Interviewer: The target is DNA polymerase subunit beta from the Terrabacteria group: MQDIQPVKTQIPIDYKKIIEFCQRWQIAELALFGSVLRDDFQLDSSDIDVLVVFADEVKNTIEDLLDMEDELKTIFGRDVDLVERRIIEQSRNYLRRQAILNSAKAIYATP

The starting antibody Fv is: VH: QITLKESGPTLVKPTQTLTLTCTVSGFSLTDAWVHWIRQPPGKALEWLGVISMFGKKRYNAAFMSRLTITKDNSKNQVVLTMNNMDPVDTATYYCARVTKGPPGDDYWGQGTLVTVSS VL: DIQMTQSPSSLSASVGDRVTITCKASQDIEDYLAWYQQKPGKAPKLLIYDASKRYTGVPDRFSGSGYGTDFTFTISSLQPEDIATYFCQQAYDTPLTFGQGTKLEIK

Co-folded model of the target and the binder:
């Protein structure tokens, strides 16, 4: 039997809670990026960087995004920085845009 | 009747710390987001930050090093603390519930003018 | 930060005139745009949200349109009580940012 791990991260991931969260908020894709995917992650201090894509026509307020961060904090057990892919794609900082988009690893996607 | 009211000192000296309290009525802070927004005399509004119903905060990066927003749900109070005040911080300070969608709530306090001068 | 550029900075018009104010965002903000009215000494009041939707209780002479970077606010028939400063606000990303305002006066 082959062991297949979807994403190697520095913390355990509760995929059942992630799936339920993404379905409730109509998220099409949720990915991790930044230090949580690397060896320089600090278990006692590092935040979790999360990149999201919402389903078409879904609109969220800043308040909705803050509520999502609060829920994700409960799921991951630490502070979360939630960023929308559409905002990163508008970034004029090419190197930062490419670094984030090329390093992000999806842990949830709709079929 | 939903109300928000800002209270605190109206005169602050440069380098001092400003503390303003937003007292809310007609809703629970466990069900609401409260924003702090200021308006220098004759100038555009400046968004300072927001505190969520669970206490998560987001600050405008321009003020982040000297700004703290806290709340006490049992006292119906949201508190703005801003360190190292400068005359350019002279403004009317508002707390508000501000939404973008229906059924949207857009409730602002009356505002309090804070003057920063020697 | 997303910059909101508003024009004109001031406007003088007669009762009954059609008044138009524009707002331009420094990047695509979709329809995450609001229009506010502010009378002297008072807190702002929301008129339009999502670029084109009137807030509860707002008279239908107030309207908005636009998507992306270019937005328009219109008063179809100016009334005396409409003397105020009007400004846009984007809600696309933090920090939330506001236009400088358009001061509207009656001739």
């Amino acid at each position: 039997m082959q062991d297949i791990q979807p994403v190697k991260t520095q913390i355990p991931i509760d995929y059942k809670k992630i799936i339920e969260f993404c379905q409730r908020w109509q998220i099409a894709e949720l990915a991790l990026f930044g230090s949580v995917l690397r060896d320089d992650f600090q278990l006692d201090s590092s935040d979790i960087d999360v990149l999201v894509v919402f389903a078409d026509e879904v609109k969220n307020t800043i308040e909705d995004l803050l509520d999502m961060e609060d829920e994700l904090k409960t799921i991951f057990g630490r502070d979360v920085d939630l960023v929308e892919r559409r905002i990163i794609e508008q970034s004029r900082n090419y190197l930062r845009r490419q670094a984030i988009l090329n390093s992000a690893k999806a842990i949830y996607a709709t079929p | 009747q939903i109300t928000l009211k800002e209270s605190g000192p109206t005169l602050v000296k440069p380098t001092q710390t400003l503390t303003l309290t937003c007292t809310v009525s007609g809703f629970s802070l466990t069900d609401a987001w409260v924003h702090w927004i200021r308006q220098p005399p004759g100038k555009a509004l400046e968004w300072l930050g927001v505190i969520s119903m669970f206490g998560k905060k987001r600050y405008n990066a321009a003020f982040m090093s000297r700004l703290t927003i806290t709340k006490d749900n049992s006292k119906n109070q949201v508190v703005l603390t801003m360190n190292n005040m400068d005359p350019v911080d002279t403004a009317t300070y508002y707390c508000a519930r501000v939404t973008k969608g229906p059924p949207g709530d857009d409730y602002w306090g009356q505002g309090t003018l804070v003057t920063v001068s020697s | 930060d997303i910059q909101m550029t508003q024009s004109p900075s001031s406007l003088s018009a007669s009762v009954g005139d059609r008044v138009t104010i524009t707002c331009k965002a420094s990047q695509d903000i979709e329809d995450y745009l609001a229009w506010y009215q502010q009378k002297p000494g008072k807190a702002p009041k929301l008129l339009i949200y999502d670029a084109s939707k009137r807030y509860t209780g707002v008279p239908d002479r107030f309207s908005g349109s636009g998507y992306g970077t270019d937005f328009t606010f219109t008063i179809s028939s100016l009334q005396p009580e409409d003397i105020a400063t009007y400004f846009c606000q984007q809600a696309y990303d933090t920090p939330l940012t506001f236009g400088q305002g358009t001061k509207l006066e009656i001739k």

Designer: All structures and binding outcomes here are computed predictions, not measurements.

Interviewer: Take L:D28L, numbering each chain sequentially, with L: and H: marking the antibody's light and heavy chains. Does it hurt or help binding?

Designer: L:Asp28, in CDR-L1, hydrogen-bonds through its backbone to target Gln90. The mutation is predicted to do neither, so the parent stays. Leucine only grazes Gln90, which suggests that the bond contributes little.

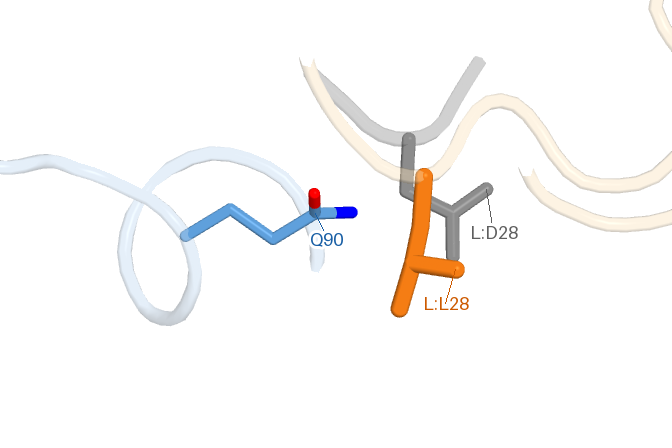
L:D28L is shown by target Gln90, with the old side chain gray, the new one orange and target residues blue. Each close-up shows one of several predicted models, with close polar atoms joined by dashes; some don't hold up in repeat predictions, and the text doesn't count them.

Interviewer: Does L:D28A, at that same contact with target Gln90, cost us anything?

Designer: No, predicted binding holds, and we keep the parent. Alanine hardly reaches Gln90. Elsewhere, H:Lys100 gains a salt bridge to target Asp67 and L:Tyr32 a hydrogen bond to target Arg86, with no evident net benefit.

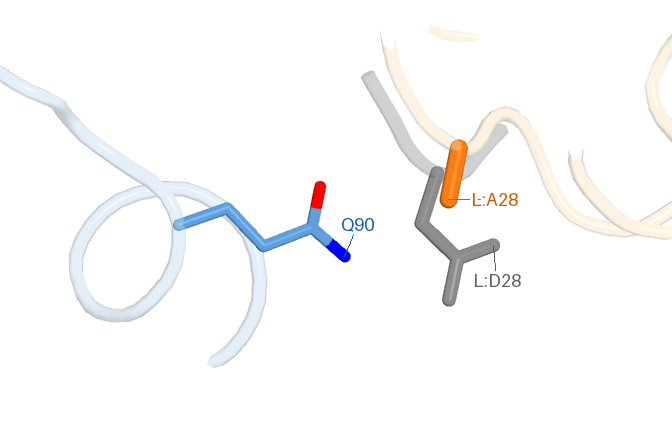
L:D28A is shown beside target Gln90.

Interviewer: With H:S52G, is binding increased, decreased or unchanged?

Designer: H:Ser52, in CDR-H2, rests against target Leu66 and hydrogen-bonds to Asp70 on the same helix. Predicted binding is increased, and this variant becomes the parent. Glycine makes no lasting target contact, while L:Leu96 now meets target Ile62. Removing the side chain may let the antibody settle better against the helix.

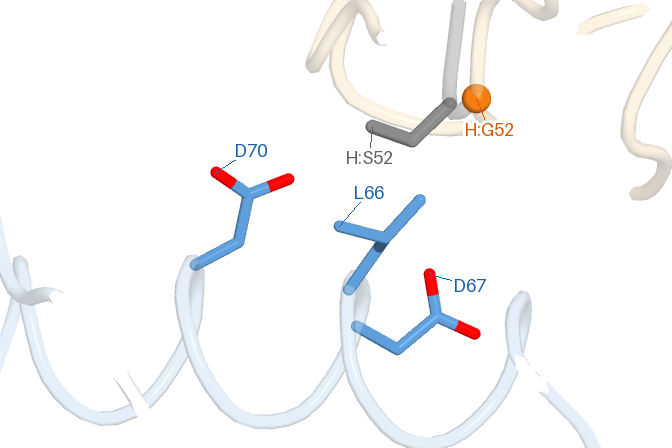
H:S52G is shown with target Leu66, Asp67 and Asp70.

Interviewer: Would H:K100S bind better or worse than this new parent?

Designer: Here H:Lys100, in CDR-H3, forms a salt bridge with target Asp67. The prediction is about the same, so lysine stays. Serine touches target Ile62 and hydrogen-bonds to its backbone, and bonds to target Glu63 through both side chain and backbone. These bonds may offset losing the bridge and the contact between H:Lys56 and target Asp70.

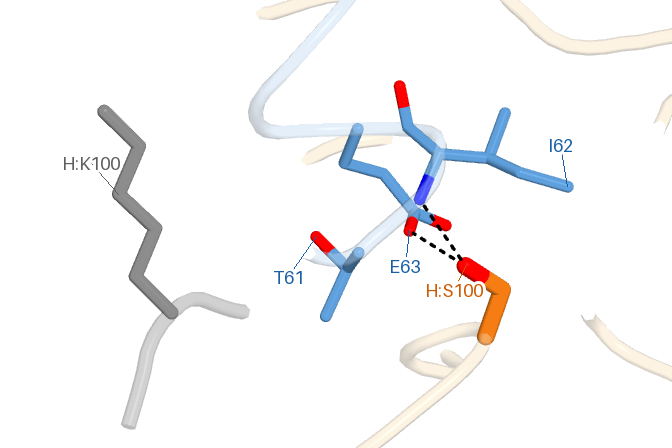
H:K100S is shown with target Thr61, Ile62 and Glu63, the old binder overlaid on the new pose.

Interviewer: Should I expect L:Y32D to boost binding?

Designer: L:Tyr32, in CDR-L1, lies against target Lys59 and hydrogen-bonds to the backbone of target Asn60. No, expect a decline, so we keep tyrosine. Aspartate forms salt bridges with target Lys59 and Arg86, and L:Glu30 gains packing against that arginine. Charged groups must shed water to pair, so the bridges may not repay the loss of the ring and its hydrogen bond.

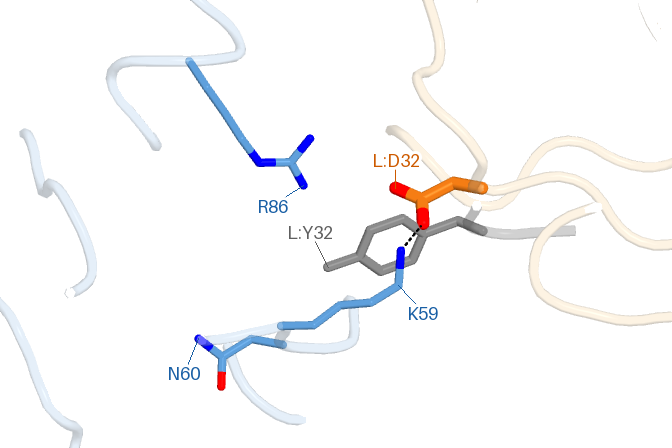
L:Y32D is shown with target Lys59, Asn60 and Arg86.

Interviewer: H:K100R replaces the lysine that pairs with target Asp67. Does that hurt or help?

Designer: It hurts predicted binding, and the parent stands. Arginine keeps the charge but not the bridge, only brushing target Asn60 and Thr61, and L:Tyr32 loses its bond to the Asn60 backbone. Since serine is tolerated, the likely trouble is a bulky group that disturbs nearby contacts and offers no replacements.

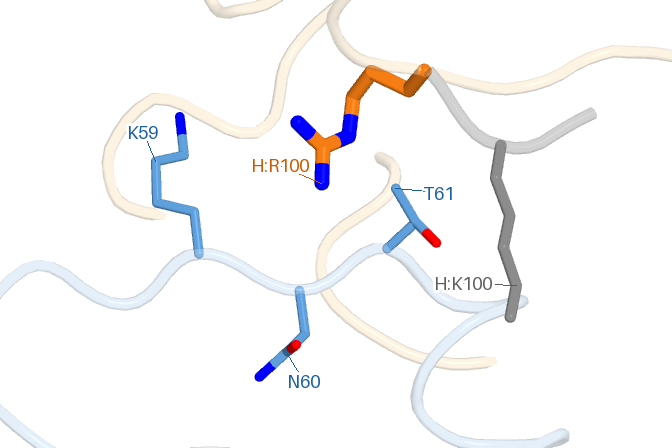
H:K100R is shown with target Lys59, Asn60 and Thr61, the old binder overlaid on the new pose.

Interviewer: Does L:D28L cost anything now that the parent carries H:S52G?

Designer: In this parent, L:Asp28 only skims target Gln90. No cost is predicted, nor any gain, so aspartate remains. Leucine does sit against Gln90 this time, but the position seems indifferent among aspartate, alanine and leucine.

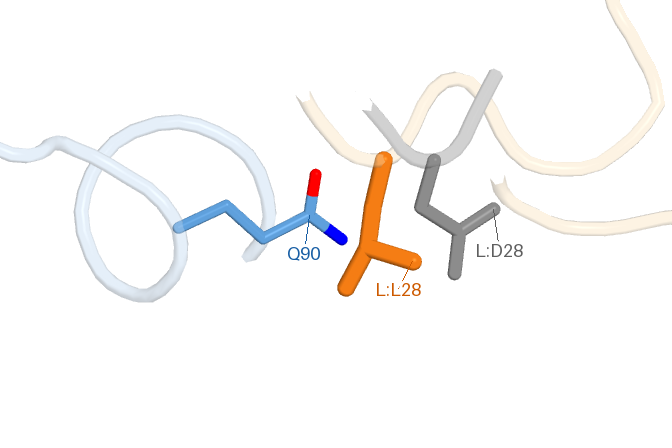
L:D28L is shown next to target Gln90.

Interviewer: How would you classify L:Y32H, which replaces the tyrosine contacting target Lys59 and Asn60?

Designer: Computed binding is decreased, and tyrosine stays. Histidine makes only glancing contact with those two residues. Taken with the aspartate result, this suggests that the site needs tyrosine's reach, with a ring to lie along the lysine and a hydroxyl to meet the backbone.

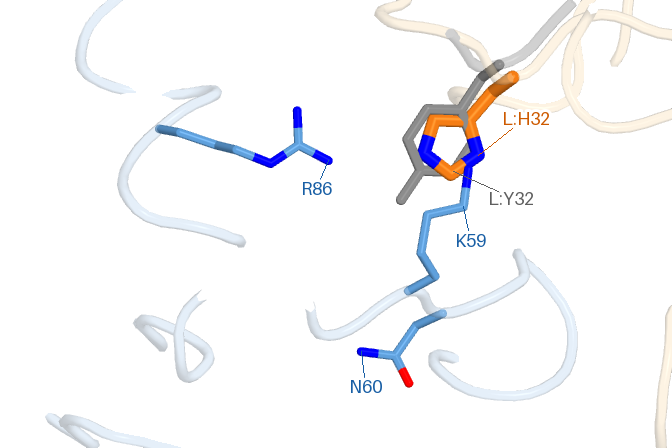
L:Y32H is shown with target Lys59, Asn60 and Arg86.

Interviewer: Would H:K100M, again replacing the partner of target Asp67, bind better or worse than the parent?

Designer: Worse, by prediction, so it is set aside. The variant has no reliably modelled pose, so its contacts cannot tell us why. Perhaps methionine can supply neither lysine's salt bridge nor serine's side-chain hydrogen bonds.

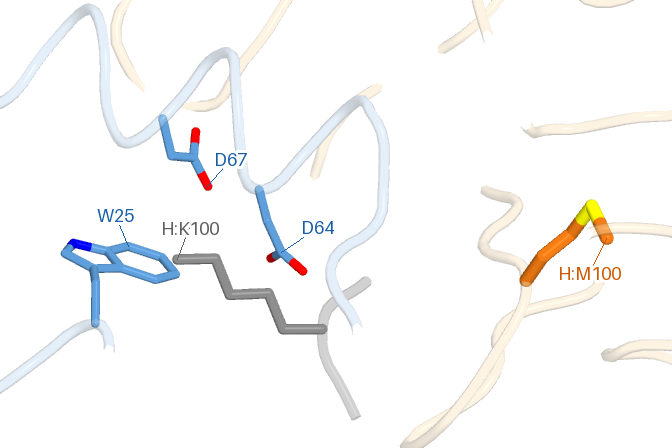
H:K100M is overlaid on the earlier design's pose, with target Trp25, Asp64 and Asp67.

Interviewer: Should I expect a boost from H:V50Y?

Designer: H:Val50, in CDR-H2, lightly touches target Leu66. No, expect a steep decline, and valine stays. The variant cannot be placed on the target with confidence. My inference is that tyrosine is too large for the space beside Leu66 and obstructs the helix.

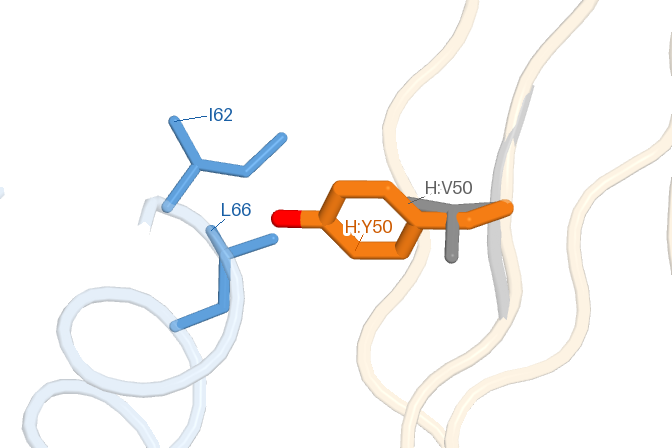
H:V50Y is overlaid on the earlier design's pose, with target Ile62 and Leu66.

Interviewer: Does L:T94N hurt or help?

Designer: L:Thr94, in CDR-L3, sits against target Ile62. Neither effect is predicted, so the parent is retained. Asparagine has no steady contact, but H:Trp47 picks up Ile62, H:Val98 meets target Glu63, and H:Lys56 bonds to the backbone of target Val80. Those gains may balance the contacts lost from H:Arg58, L:Glu30 and L:Tyr32 to target Leu66, Arg86 and Asn60, respectively.

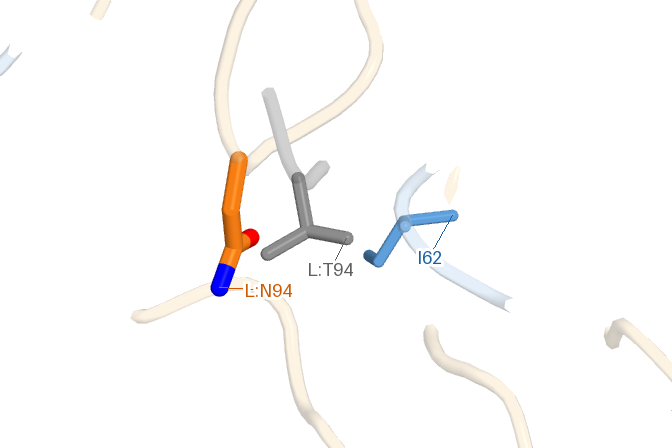
L:T94N is shown beside target Ile62.

Interviewer: Does H:H35Y cost us any binding?

Designer: H:His35, in CDR-H1, hydrogen-bonds to target Glu63. No, binding is expected to hold level, and we stay with histidine. Tyrosine also bonds to Glu63 and packs against it, while H:Lys56 gains a bond to the backbone of target Val80. Either residue can donate a hydrogen bond to the carboxylate, which may explain the tie.

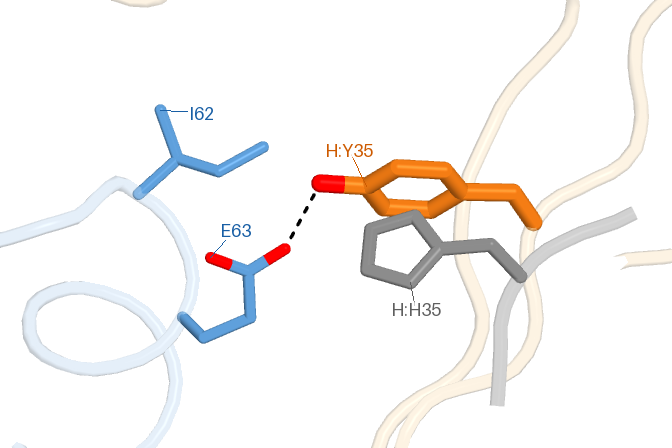
H:H35Y is shown with target Ile62 and Glu63.

Interviewer: Is binding increased, decreased or unchanged by H:F54L?

Designer: H:Phe54, in CDR-H2, leans on target Asp70. Predicted binding is unchanged, and so is the parent. Leucine covers the same residue, so this contact apparently does not require an aromatic ring.

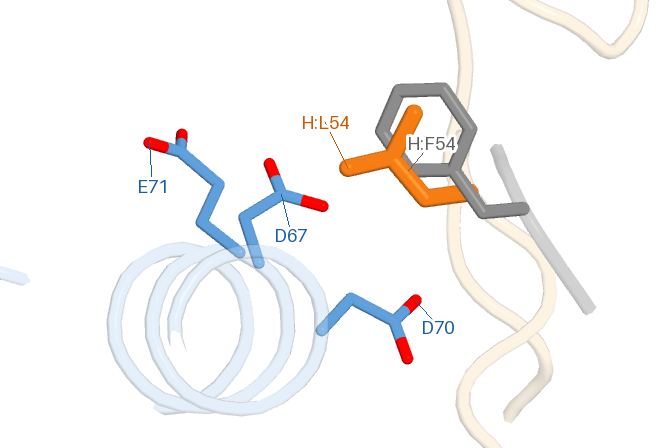
H:F54L is shown with target Asp67, Asp70 and Glu71.

Interviewer: Would H:W33E bind better or worse than the parent?

Designer: H:Trp33, in CDR-H1, spans target Glu63, Leu66 and Asp67 and hydrogen-bonds to Asp67. The variant is predicted to bind far worse and is dropped. No dependable pose emerges, but the likely cause is that a broad packing surface disappears and a negative charge arrives beside two target carboxylates.

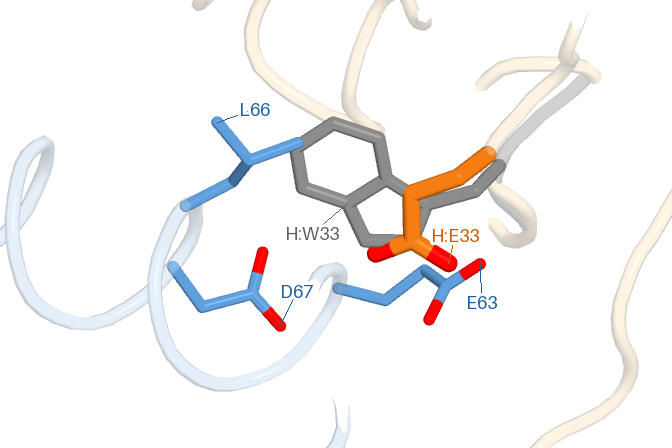
H:W33E is shown with target Glu63, Leu66 and Asp67.

Interviewer: Should I expect H:M53R to boost binding?

Designer: H:Met53, in CDR-H2, just grazes target Asp67. Yes, a large boost is predicted, and this becomes the parent. Arginine forms a salt bridge with Asp67. H:Lys56 leaves its bridge to target Glu69 and its packing on Asp70 for a bridge to target Asp81 and a bond to the Val80 backbone. H:Arg58 bonds to the backbone of target Leu82, while L:Leu96 loses target Ile62. A positive charge facing the acidic helix probably drives the gain, though the rearrangement may contribute.

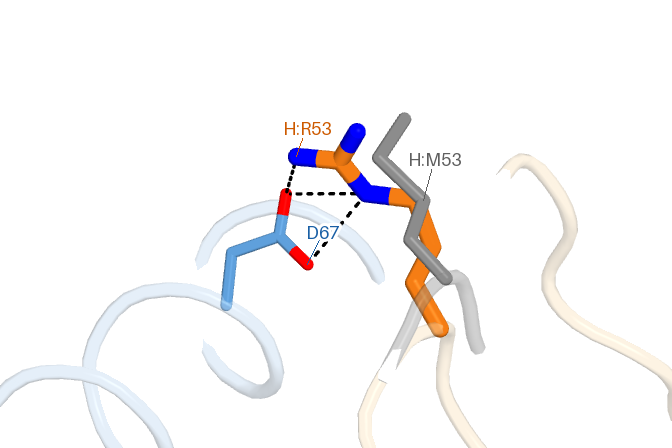
H:M53R is shown beside target Asp67.

Interviewer: Does H:D105M hurt or help?

Designer: H:Asp105, in CDR-H3, has no persistent contact with the target. The mutation helps predicted binding and joins the parent. Methionine has no such contact either, so contacts do not explain the result. Removing a negative charge might suit the acidic site, or the loop's shape might change, but both ideas are conjecture.

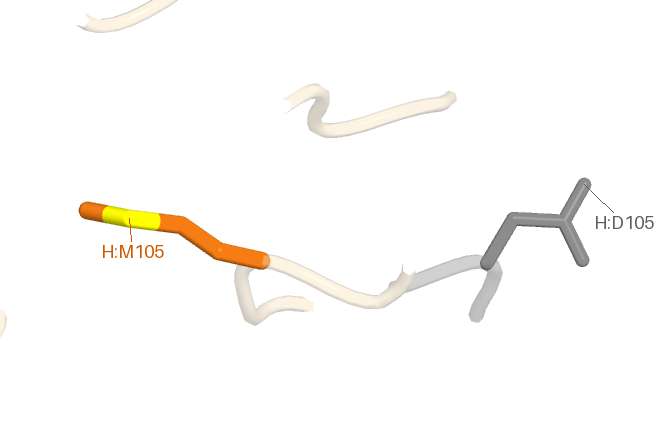
H:D105M is shown with the old binder overlaid on the new pose and no target residue near enough to draw.

Interviewer: Does H:W33Y cost us anything?

Designer: H:Trp33 now covers target Glu63, Leu66 and Asp67 and bonds to the Glu63 backbone. No, modelled binding stays about level, and tryptophan is kept. Tyrosine packs against Glu63 and Asp67 and hydrogen-bonds to Asp67, while L:Tyr92 gains packing against target Gln90. Set beside glutamate, this suggests that what matters is an aromatic ring with a hydrogen-bond donor.

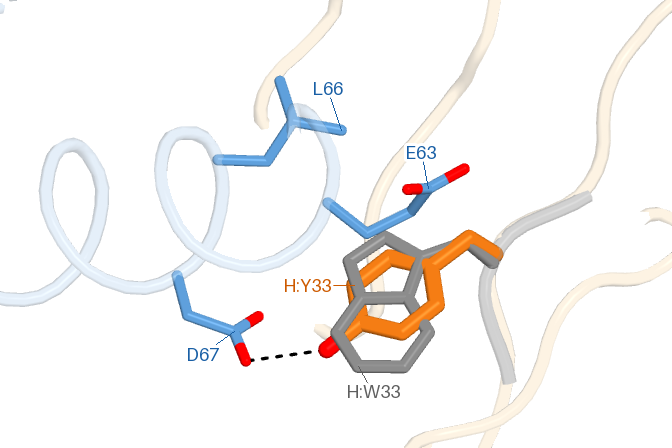
H:W33Y is shown with target Glu63, Leu66 and Asp67.

Interviewer: How would you classify H:R53L, which replaces the arginine paired with target Asp67?

Designer: Predicted binding is decreased, so arginine stays. Leucine touches Asp67 but cannot pair with its charge. H:Lys56 returns from target Asp81 to Glu69 and Asp70, H:Trp33 gains a bond to Asp67, and both H:Trp33 and H:Arg58 lose target Leu66. With leucine and methionine both trailing arginine, charge seems more useful here than nonpolar contact.

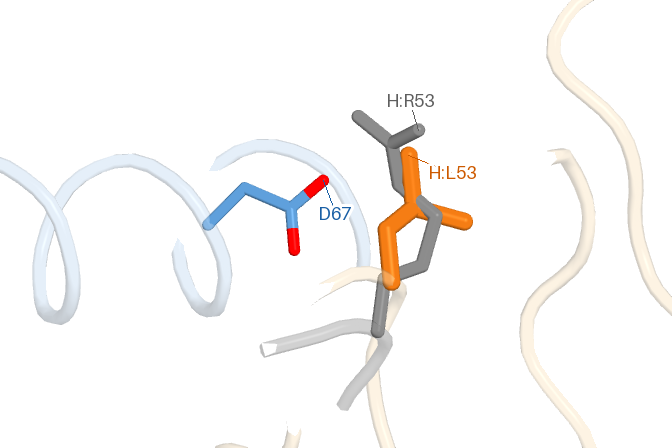
H:R53L is shown beside target Asp67.

Interviewer: Which design comes out best overall?

Designer: H:S52G+H:M53R+H:D105M, which has a confidently modelled interface and is predicted to bind far better than the start. Its sequence is: VH: QITLKESGPTLVKPTQTLTLTCTVSGFSLTDAWVHWIRQPPGKALEWLGVIGRFGKKRYNAAFMSRLTITKDNSKNQVVLTMNNMDPVDTATYYCARVTKGPPGMDYWGQGTLVTVSS VL: DIQMTQSPSSLSASVGDRVTITCKASQDIEDYLAWYQQKPGKAPKLLIYDASKRYTGVPDRFSGSGYGTDFTFTISSLQPEDIATYFCQQAYDTPLTFGQGTKLEIK

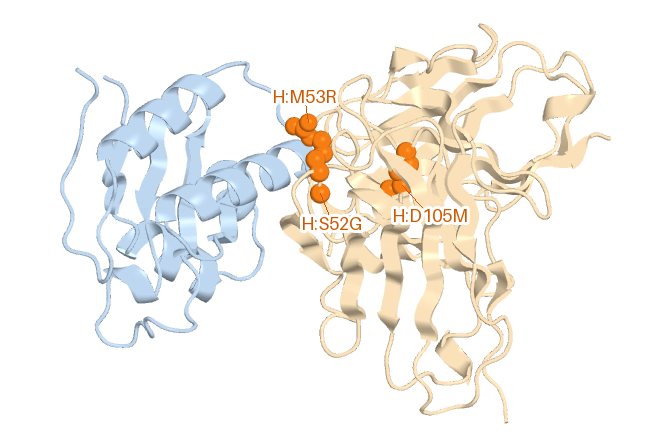
The final complex is shown with the target pale blue, the binder pale orange and the side chains that differ from the start as orange spheres.

Interviewer: What does this target want from a binder?

Designer: The predictions favor positive charge and aromatic packing along the target's acidic helix. H:Arg53 pairs with target Asp67, H:Arg58 with target Glu69, and H:Lys56 with nearby target Asp81. Tryptophan or tyrosine suits H:33, histidine or tyrosine at H:35 bonds to target Glu63, and phenylalanine or leucine serves at H:54. Small residues are favored near target Leu66, namely valine at H:50 and glycine at H:52. Methionine is preferred to aspartate at H:105, for unclear reasons.

On the light chain, the predictions favor L:Tyr32 against target Lys59 and Asn60. L:Asp31 and L:Asp50 also pair with that lysine, and L:Glu30 and L:Tyr92 engage target Arg86, though no variant tests those four. L:28 and L:94 tolerate the substitutions tried.

The predictions argue against glutamate at H:33, a bulky ring at H:50, a nonpolar side chain at H:53, and shorter replacements for L:Tyr32. At H:100 they accept lysine or serine, but disfavor arginine and methionine.